# Designing a minibinder for a Pelobates MD-2-related lipid-recognition domain-containing protein

Target sequence: MKTVIVFVFGVNLLCPGENKEWPTHTLCKTKDLESYYKSCDPFQDFGLSILPCDKYLDNAFAMKIGIILRRDANKMRTVLKLSYDGKYLIAVKKLICDDADKRYSFCGRKKGEYLQIDQTVTFHLLIIPKGNYFLELELFNEDDFKLACANITIISS

Starting binder: MKKKRKERLEEFLEFINDLIREAKNDKFSDEVRDFDADTDEEIQLLINAFFAVQYFKNLLSDPKDKEARERIKQLVVQLLKGISKEIEALLDD

Predicted starting complex, target first:
Amino acid sequence: MKTVIVFVFGVNLLCPGENKEWPTHTLCKTKDLESYYKSCDPFQDFGLSILPCDKYLDNAFAMKIGIILRRDANKMRTVLKLSYDGKYLIAVKKLICDDADKRYSFCGRKKGEYLQIDQTVTFHLLIIPKGNYFLELELFNEDDFKLACANITIISS
Amino acid sequence: MKKKRKERLEEFLEFINDLIREAKNDKFSDEVRDFDADTDEEIQLLINAFFAVQYFKNLLSDPKDKEARERIKQLVVQLLKGISKEIEALLDD
């Protein structure tokens, strides 16, 4: 039984245009909060962790991301798109690395290097409504090449 | 494309004022808004405004006393006005 199941999954992964989605990973699963991520980069899966994952109101969490760079990243910008209950509502763009502003040690890395972003993020959120949140987080280099892509689902109950 | 800080903050303020007007009229735009941000504080202002609006929408969708809905609207409008004042303070340096 086990060998047949493994073979079927292996065949599906080799077929072009079918089941090219990366697996969904769990970020957090508690009584009041569930969160998951999936790579939307067609060329790699990646690791993402957020700790603590269930205490956003206390406003400090450690975020760790690891990816392999497929292009030089002398400049980097992020785009965050936030949806609530299936409705896309806001996009925010932020410059992370620039020639004049190398505020992070991971700026200026080259094609083929492993990029590890390990940051403490501080927010003070006034309220977090119950519901389903979808975040698309994209990272771009100076040539608008998509270095990374993550789809994040958050279910607050 | 990097916008100047003043230009970014003026766009944030316009957005917040639009949200206040929409909340008072019980009618929110479906238009997606795009922003440039340079700091986590700038992102936080936008996310807090977004969450305040979603909080209002969630409470309005629950069948409740019309008086309670009006009080909730006024609370959300005051939260948005607070964010507007924070942005105005940032514009003053």

All structures and binding changes here are computational predictions, not measurements.

## 1. Arg33Met, Asp36Ser, Asp38Gln

In the starting binder, our first template, Arg33 pairs its backbone with target Leu89 and Ala91, while Asp36 and Asp38 form salt bridges with target Lys93 and Arg103. How do these substitutions affect complex formation?

Prediction: Complex formation is disfavoured, so the template stays.

The new residues only graze the target. Losing both salt bridges and the backbone pairing probably loosens this edge of the interface.

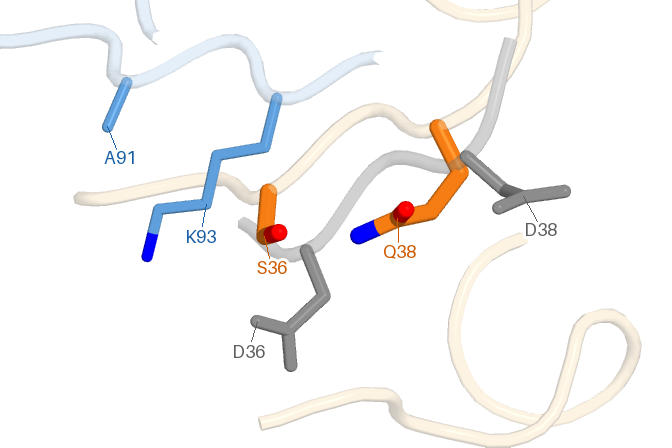
Asp38Gln and Asp36Ser near target Ala91 and Lys93, with the old binder overlaid on the new pose (old side chains gray, new orange, target blue). Dashes in these pictures mark polar contacts in a single prediction; some don't hold up in repeat predictions, and the text doesn't count them.

## 2. Asp36Val, Gln44Val, Phe51Leu

Binder Asp36 bridges to target Lys93. In the second helix, Gln44 contacts target Phe123 and His124, and Phe51 lies against target Ile127, Ile128, Pro129 and Tyr133. Does this mutant lose affinity?

Prediction: No, affinity is roughly preserved. The template is kept.

Val36 loses the bridge and Val44 keeps only Phe123. Leu51 meets target Leu125, Pro129 and Tyr133, so hydrophobic packing may compensate.

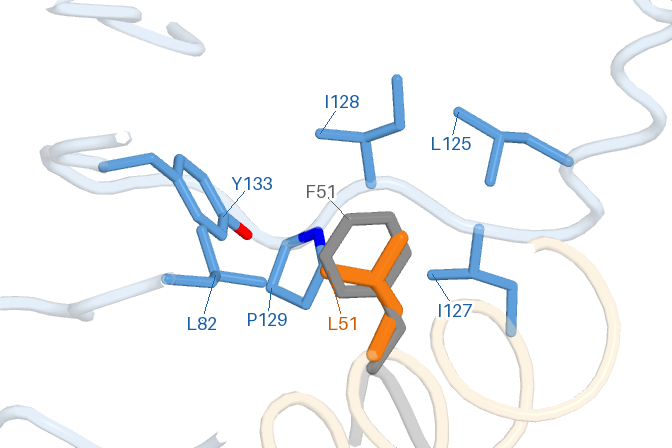
Phe51Leu among target Leu125, Ile127, Pro129 and Tyr133.

## 3. Gln44Ser, Asn48Tyr, Phe51Trp

Binder Gln44 hydrogen-bonds to the target backbone at His124, Asn48 does so at His124 and Leu126, and Phe51 covers the patch around target Pro129. What happens to binding?

Prediction: It likely goes down, and the template stands.

All three hydrogen bonds disappear. Tyr48 rests on target His124 and Leu125, and Trp51 trades Ile127 for Leu125, but the larger rings apparently cannot make up the difference.

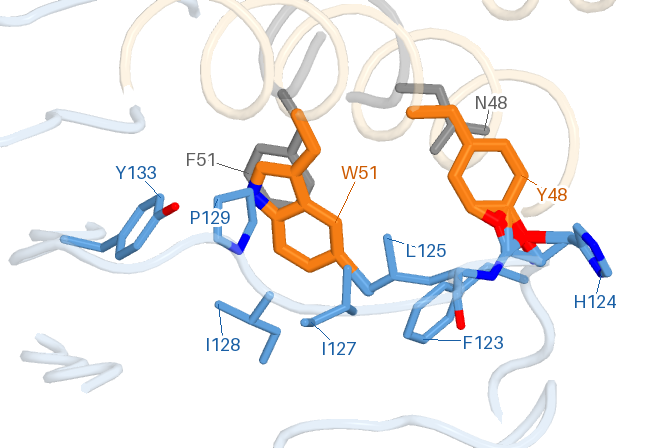
Phe51Trp and Asn48Tyr beside target His124, Leu125, Pro129 and Tyr133.

## 4. Phe35Lys, Ala37Gln, Asp38Tyr

Binder Phe35 packs against target Ile90 and, with Ala37, pairs its backbone with the target strand at Ala91 and Lys93. Asp38 bridges to target Arg103. Does the mutant hold on as well as before?

Prediction: No, it holds on far less well and is dropped.

No reliable pose emerges. Replacing a hydrophobic contact with lysine and removing an acid beside a basic surface could both contribute.

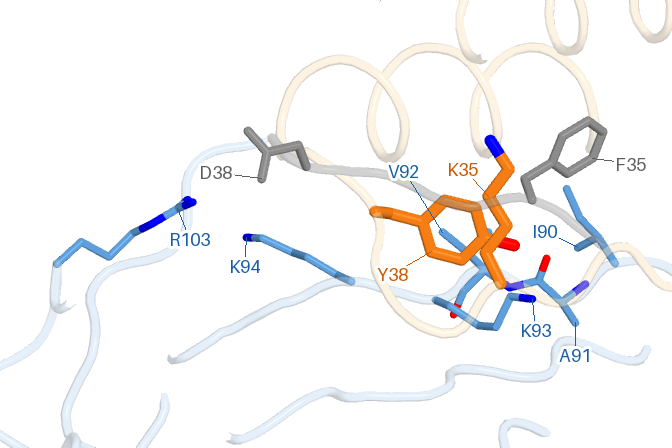
Asp38Tyr and Phe35Lys overlaid on the earlier pose, near target Ile90, Lys93 and Arg103.

## 5. Ile43Lys

Ile43, early in the binder's second helix, nestles against target Val92, Lys94 and Phe123. What does lysine here do to complex formation?

Prediction: Complex formation is strongly disfavoured. Ile43 stays.

The model cannot place this mutant with confidence. Lysine would probably bury a charge among hydrophobic groups, close to the like charge of Lys94.

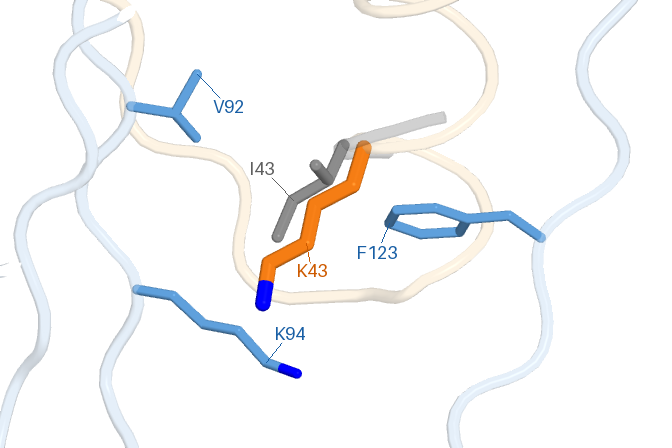
Ile43Lys overlaid on the earlier pose, beside target Val92, Lys94 and Phe123.

## 6. Glu31Lys, Phe51Tyr, Ala52Leu

Binder Glu31 and Ala52 only brush target Leu89 and Ile127, respectively, while Phe51 fills the Pro129 patch. Does this mutant lose affinity?

Prediction: Yes, affinity drops, so the template remains.

Lys31 stays peripheral and Leu52 finds no lasting partner. Tyr51 gains target Leu125 but leaves Ile127 and Ile128, and binder Asn48 loses target Leu126. The added hydroxyl may suit this nonpolar patch poorly, though it is not tested alone.

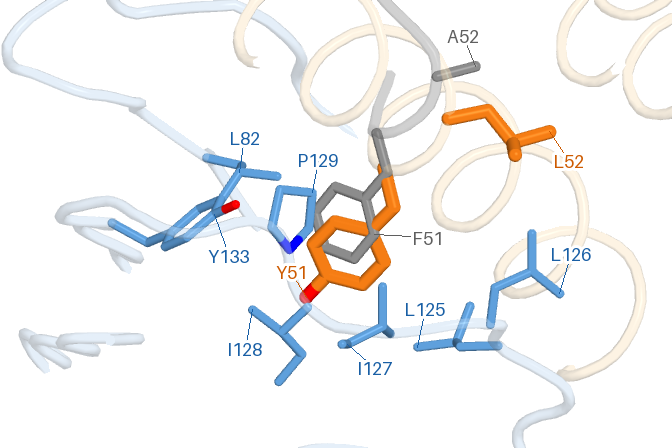
Phe51Tyr and Ala52Leu near target Leu125, Ile127, Pro129 and Tyr133.

## 7. Phe50Tyr, Phe51Arg, Gln54Glu

Binder Phe50 contacts target Leu89 and Ile90, Phe51 covers the Pro129 patch, and Gln54 touches target Tyr84, Leu89 and Pro129. What happens to binding?

Prediction: It likely falls sharply, and the mutant is discarded.

Its pose is uncertain. Two charges and a hydroxyl facing a largely hydrophobic surface would plausibly be costly to strip of water.

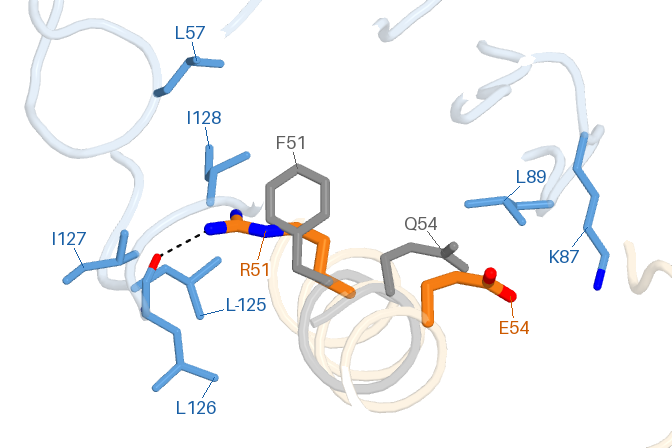
Phe51Arg and Gln54Glu with target Lys87, Leu89, Leu125 and Ile127.

## 8. Val32Gly, Gln54His, Asn58Tyr

Binder Val32 leans on target Tyr88, Gln54 contacts target Tyr84, Leu89 and Pro129, and Asn58 hydrogen-bonds to Tyr84. Does the mutant still hold on as well?

Prediction: No, it holds on less well. The template stays.

Gly32 makes little contact, His54 loses Leu89, and Tyr58 swaps the hydrogen bond for packing on target Pro129 and Lys130. The losses seem to outweigh the gains.

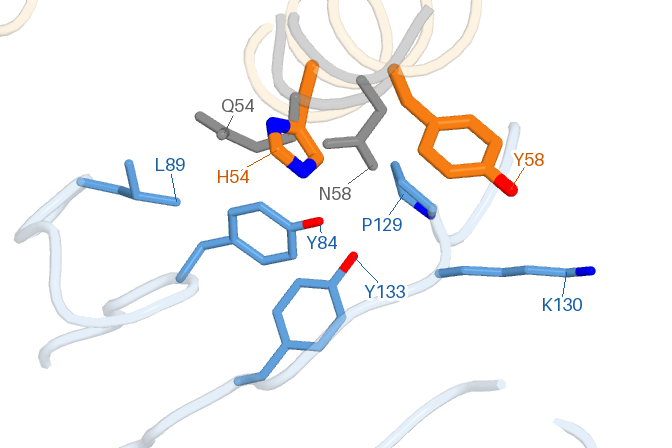
Gln54His and Asn58Tyr near target Tyr84, Pro129 and Lys130.

## 9. Ala37Glu

Ala37, in the loop after the binder's strand, makes a backbone hydrogen bond with target Lys93. How does glutamate affect complex formation?

Prediction: Complex formation is strongly disfavoured, and the substitution is dropped.

No dependable pose is found. Despite the target lysines nearby, this side chain may face hydrophobic Val92, a poor neighbour for glutamate or for the glutamine tried earlier.

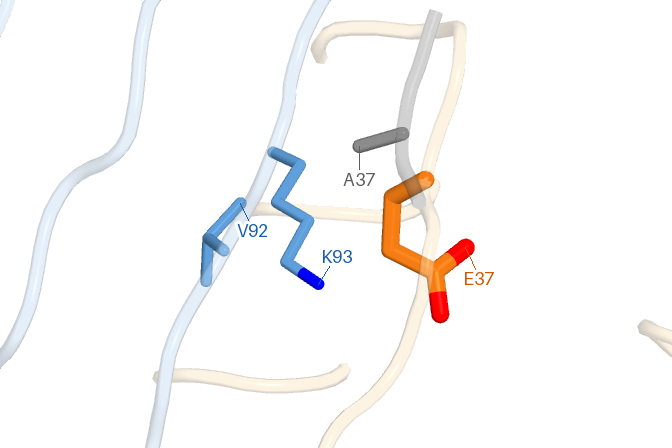
Ala37Glu beside target Val92 and Lys93.

## 10. Leu46Arg

Leu46, in the binder's second helix, packs against target Val92. Does the arginine mutant lose affinity?

Prediction: Yes, a great deal. Leu46 is retained.

Arg46 merely skims target Ile90. The salt bridges to target Lys93 and Arg103 vanish, as does one backbone link to Ala91, suggesting that a long, charged side chain disturbs the neighbouring strand pairing.

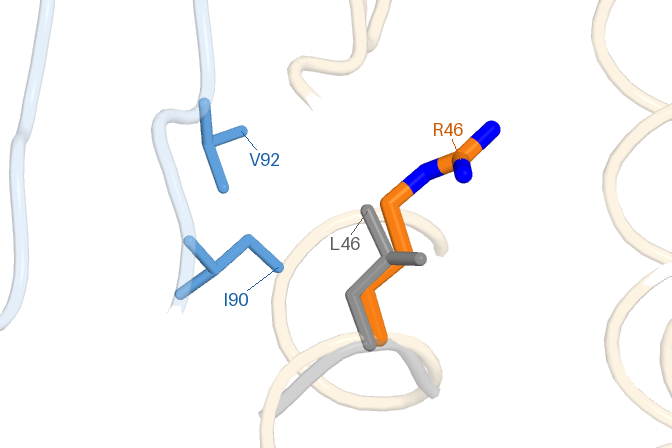
Leu46Arg near target Ile90 and Val92.

## 11. Asn48Trp

Binder Asn48 hydrogen-bonds to the target backbone at His124 and Leu126 and touches Leu125 and Leu126. What happens to binding with tryptophan here?

Prediction: It likely stays put, and the template keeps Asn48.

Trp48 packs on Leu126 without those bonds, and binder Gln44 lets go of target His124. New packing by binder Phe50, Phe51 and Tyr55 may balance the loss.

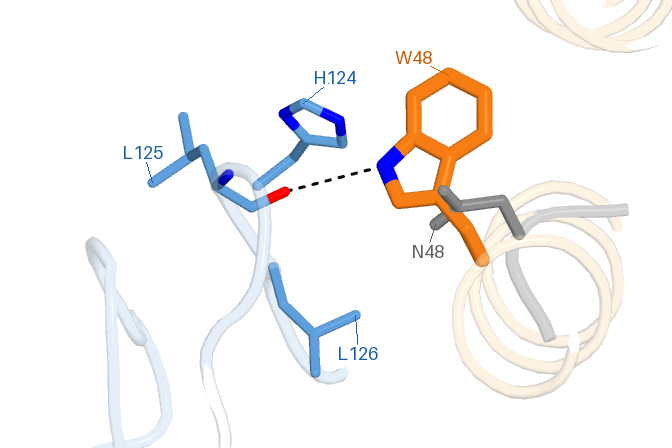
Asn48Trp beside target His124, Leu125 and Leu126.

## 12. Ala37Val

Binder Ala37 engages the target only through its backbone bond to Lys93. Does the valine mutant hold on as well as before?

Prediction: Yes, and even better. It becomes the template.

Val37 keeps the bond and adds packing against target Val92 and Lys94, while binder Leu79 reaches target Leu126. A compact hydrophobic branch probably fills space that alanine leaves empty, without the cost of burying glutamate's charge.

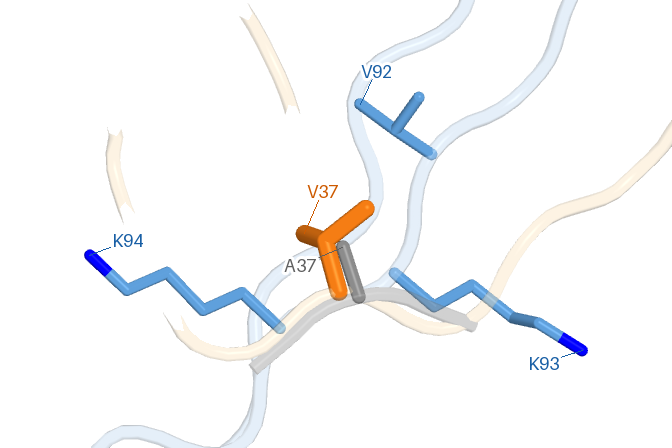
Ala37Val against target Val92, Lys93 and Lys94.

## 13. Val32Lys, Phe35Leu, Leu46Ala

In the new template, Val32 contacts target Tyr88, Phe35 contacts target Ile90, and Leu46 lightly touches target Ile90 and Val92. How does this mutant fare in complex formation?

Prediction: Complex formation is strongly disfavoured, so the template stands.

Lys32 and Leu35 keep their partners, although binder Asp36 loses its bridge to target Lys93. The contacts hardly explain so large a drop, but shrinking positions 35 and 46 together may leave a cavity.

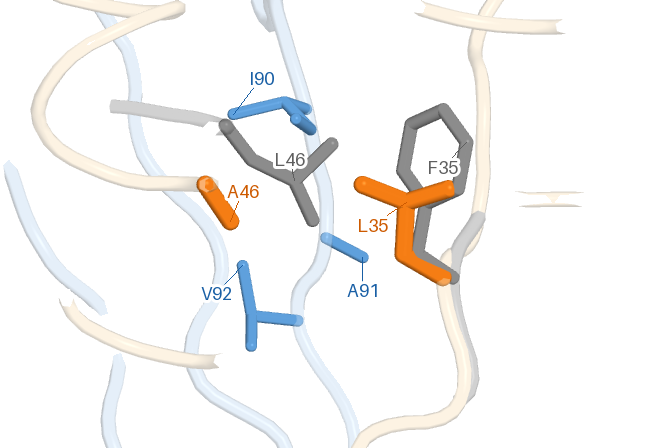
Phe35Leu and Leu46Ala near target Ile90, Ala91 and Val92.

## 14. Ile43Phe, Phe50Gly, Leu79Tyr

Binder Ile43 packs on target Phe123, Phe50 on target Leu89 and Ile90, and Leu79, in the third helix, on target Leu126. Does this mutant lose affinity?

Prediction: Yes, severely, and it is set aside.

Phe43 shifts to target Leu80 and Val92, Gly50 has no steady contact, and Tyr79 only grazes target His124. Besides the lost packing, glycine may destabilise the helix.

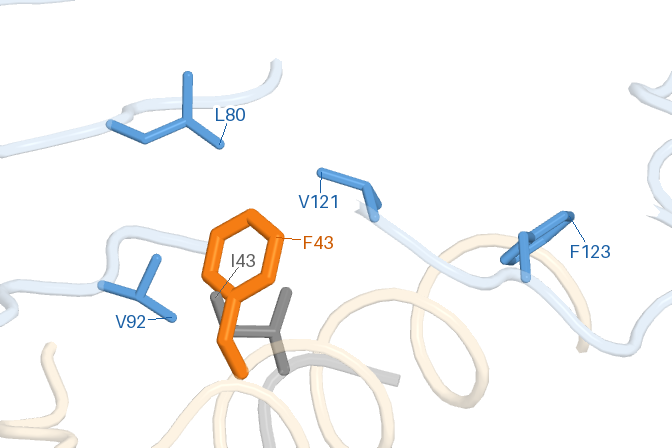
Ile43Phe among target Leu80, Val92, Val121 and Phe123.

## 15. Met1Ser, Val32Ile, Ala52Met

Binder Met1 has no lasting target contact, Val32 rests on target Tyr88, and Ala52 brushes target Ile127. What happens to binding?

Prediction: It likely changes little. None of the three is carried forward.

Ser1 remains free, Ile32 moves to target Leu89, and Met52 picks up target Leu126 as binder Leu79 releases it. These look like even exchanges.

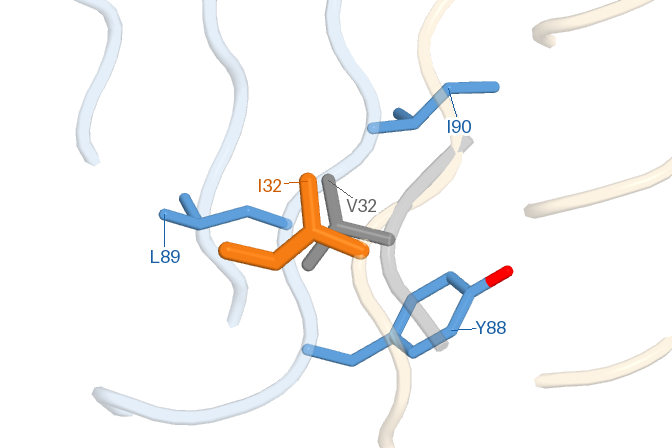
Val32Ile beside target Tyr88, Leu89 and Ile90.

## 16. Thr39Ser

Thr39, in the loop before the binder's second helix, makes slight contact with target Lys94. Does the serine mutant hold on as well?

Prediction: Yes, about as well. The template keeps Thr39.

Ser39 touches Lys94 just as lightly, so the missing methyl group probably contributes little.

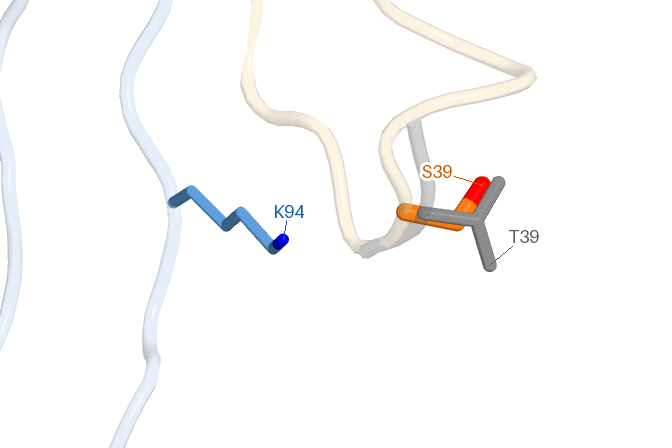
Thr39Ser near target Lys94.

## 17. Gln44Lys

Binder Gln44 packs against target Phe123 and His124 and hydrogen-bonds to the His124 backbone. What does lysine do to complex formation?

Prediction: Complex formation is disfavoured, and the template stays.

Lys44 keeps only Phe123. Earlier mutants lose the same bond without a net penalty, so the positive charge may be part of the problem.

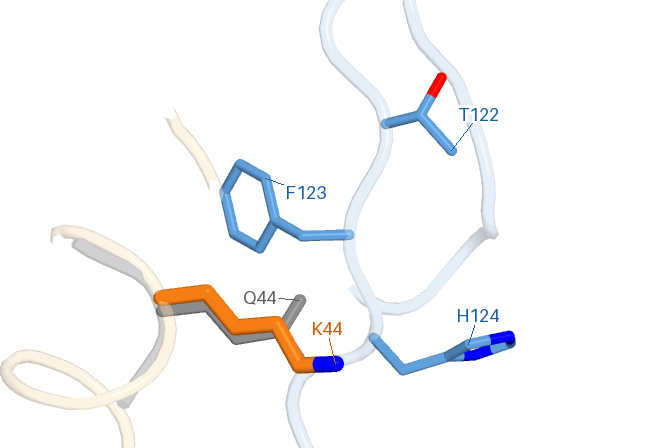
Gln44Lys beside target Thr122, Phe123 and His124.

## 18. Gln44Asp, Phe50Val, Leu60Met

Binder Gln44 engages target Phe123 and His124, Phe50 lies on target Leu89 and Ile90, and Leu60 makes no steady target contact. Does this mutant lose affinity?

Prediction: No, it gains affinity and becomes the template.

Asp44 and Val50 preserve their predecessors' contacts, and Met60 stays off the interface. Binder Asp34, Ile47 and Phe51 gain packing on target Ala91, Leu125 and Leu82, respectively. Shorter side chains may let the helix settle closer, but no single substitution can be credited.

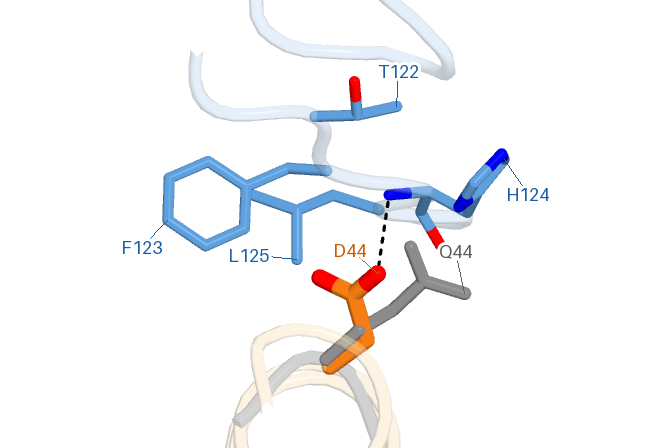
Gln44Asp beside target Phe123, His124 and Leu125.

## What this target wants from a binder

The best design carries Ala37Val, Gln44Asp, Phe50Val and Leu60Met. It has a confidently modelled interface and is predicted to bind far better than the starting binder.

Final binder: MKKKRKERLEEFLEFINDLIREAKNDKFSDEVRDFDVDTDEEIDLLINAVFAVQYFKNLMSDPKDKEARERIKQLVVQLLKGISKEIEALLDD

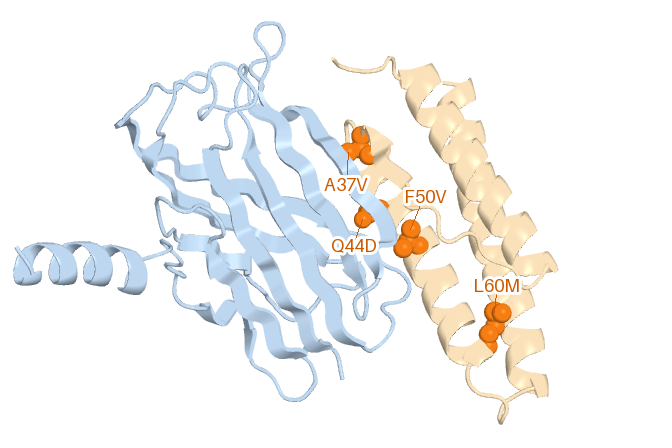
The final complex, with the target pale blue, the binder pale orange and the substituted side chains as orange spheres.

The predictions favour a binder whose residues 33 to 37 pair with the target strand at Ala91 and Lys93, with phenylalanine at 35 and a compact hydrophobic residue, valine, at 37. Nearby, binder aspartates 34, 36, 38 and 40 complement target Lys93, Lys94 and Arg103.

Along the second helix, they favour hydrophobic side chains at binder positions 43, 46, 50 and 51, with valine sufficient at 50 and phenylalanine at 51 covering the target's Pro129 patch. Binder Asp44 and Asn48 hydrogen-bond to the target backbone, although tryptophan is tolerated at 48, and Gln54 and Asn58 meet target Tyr84.

The clearest things to avoid are glutamate at binder position 37 and positive charges at 43, 44 or 46. Combined substitutions also caution against removing the aspartates at 36 and 38 together, putting polar groups at 35 or 51, or cutting 46 and 50 down to alanine or glycine.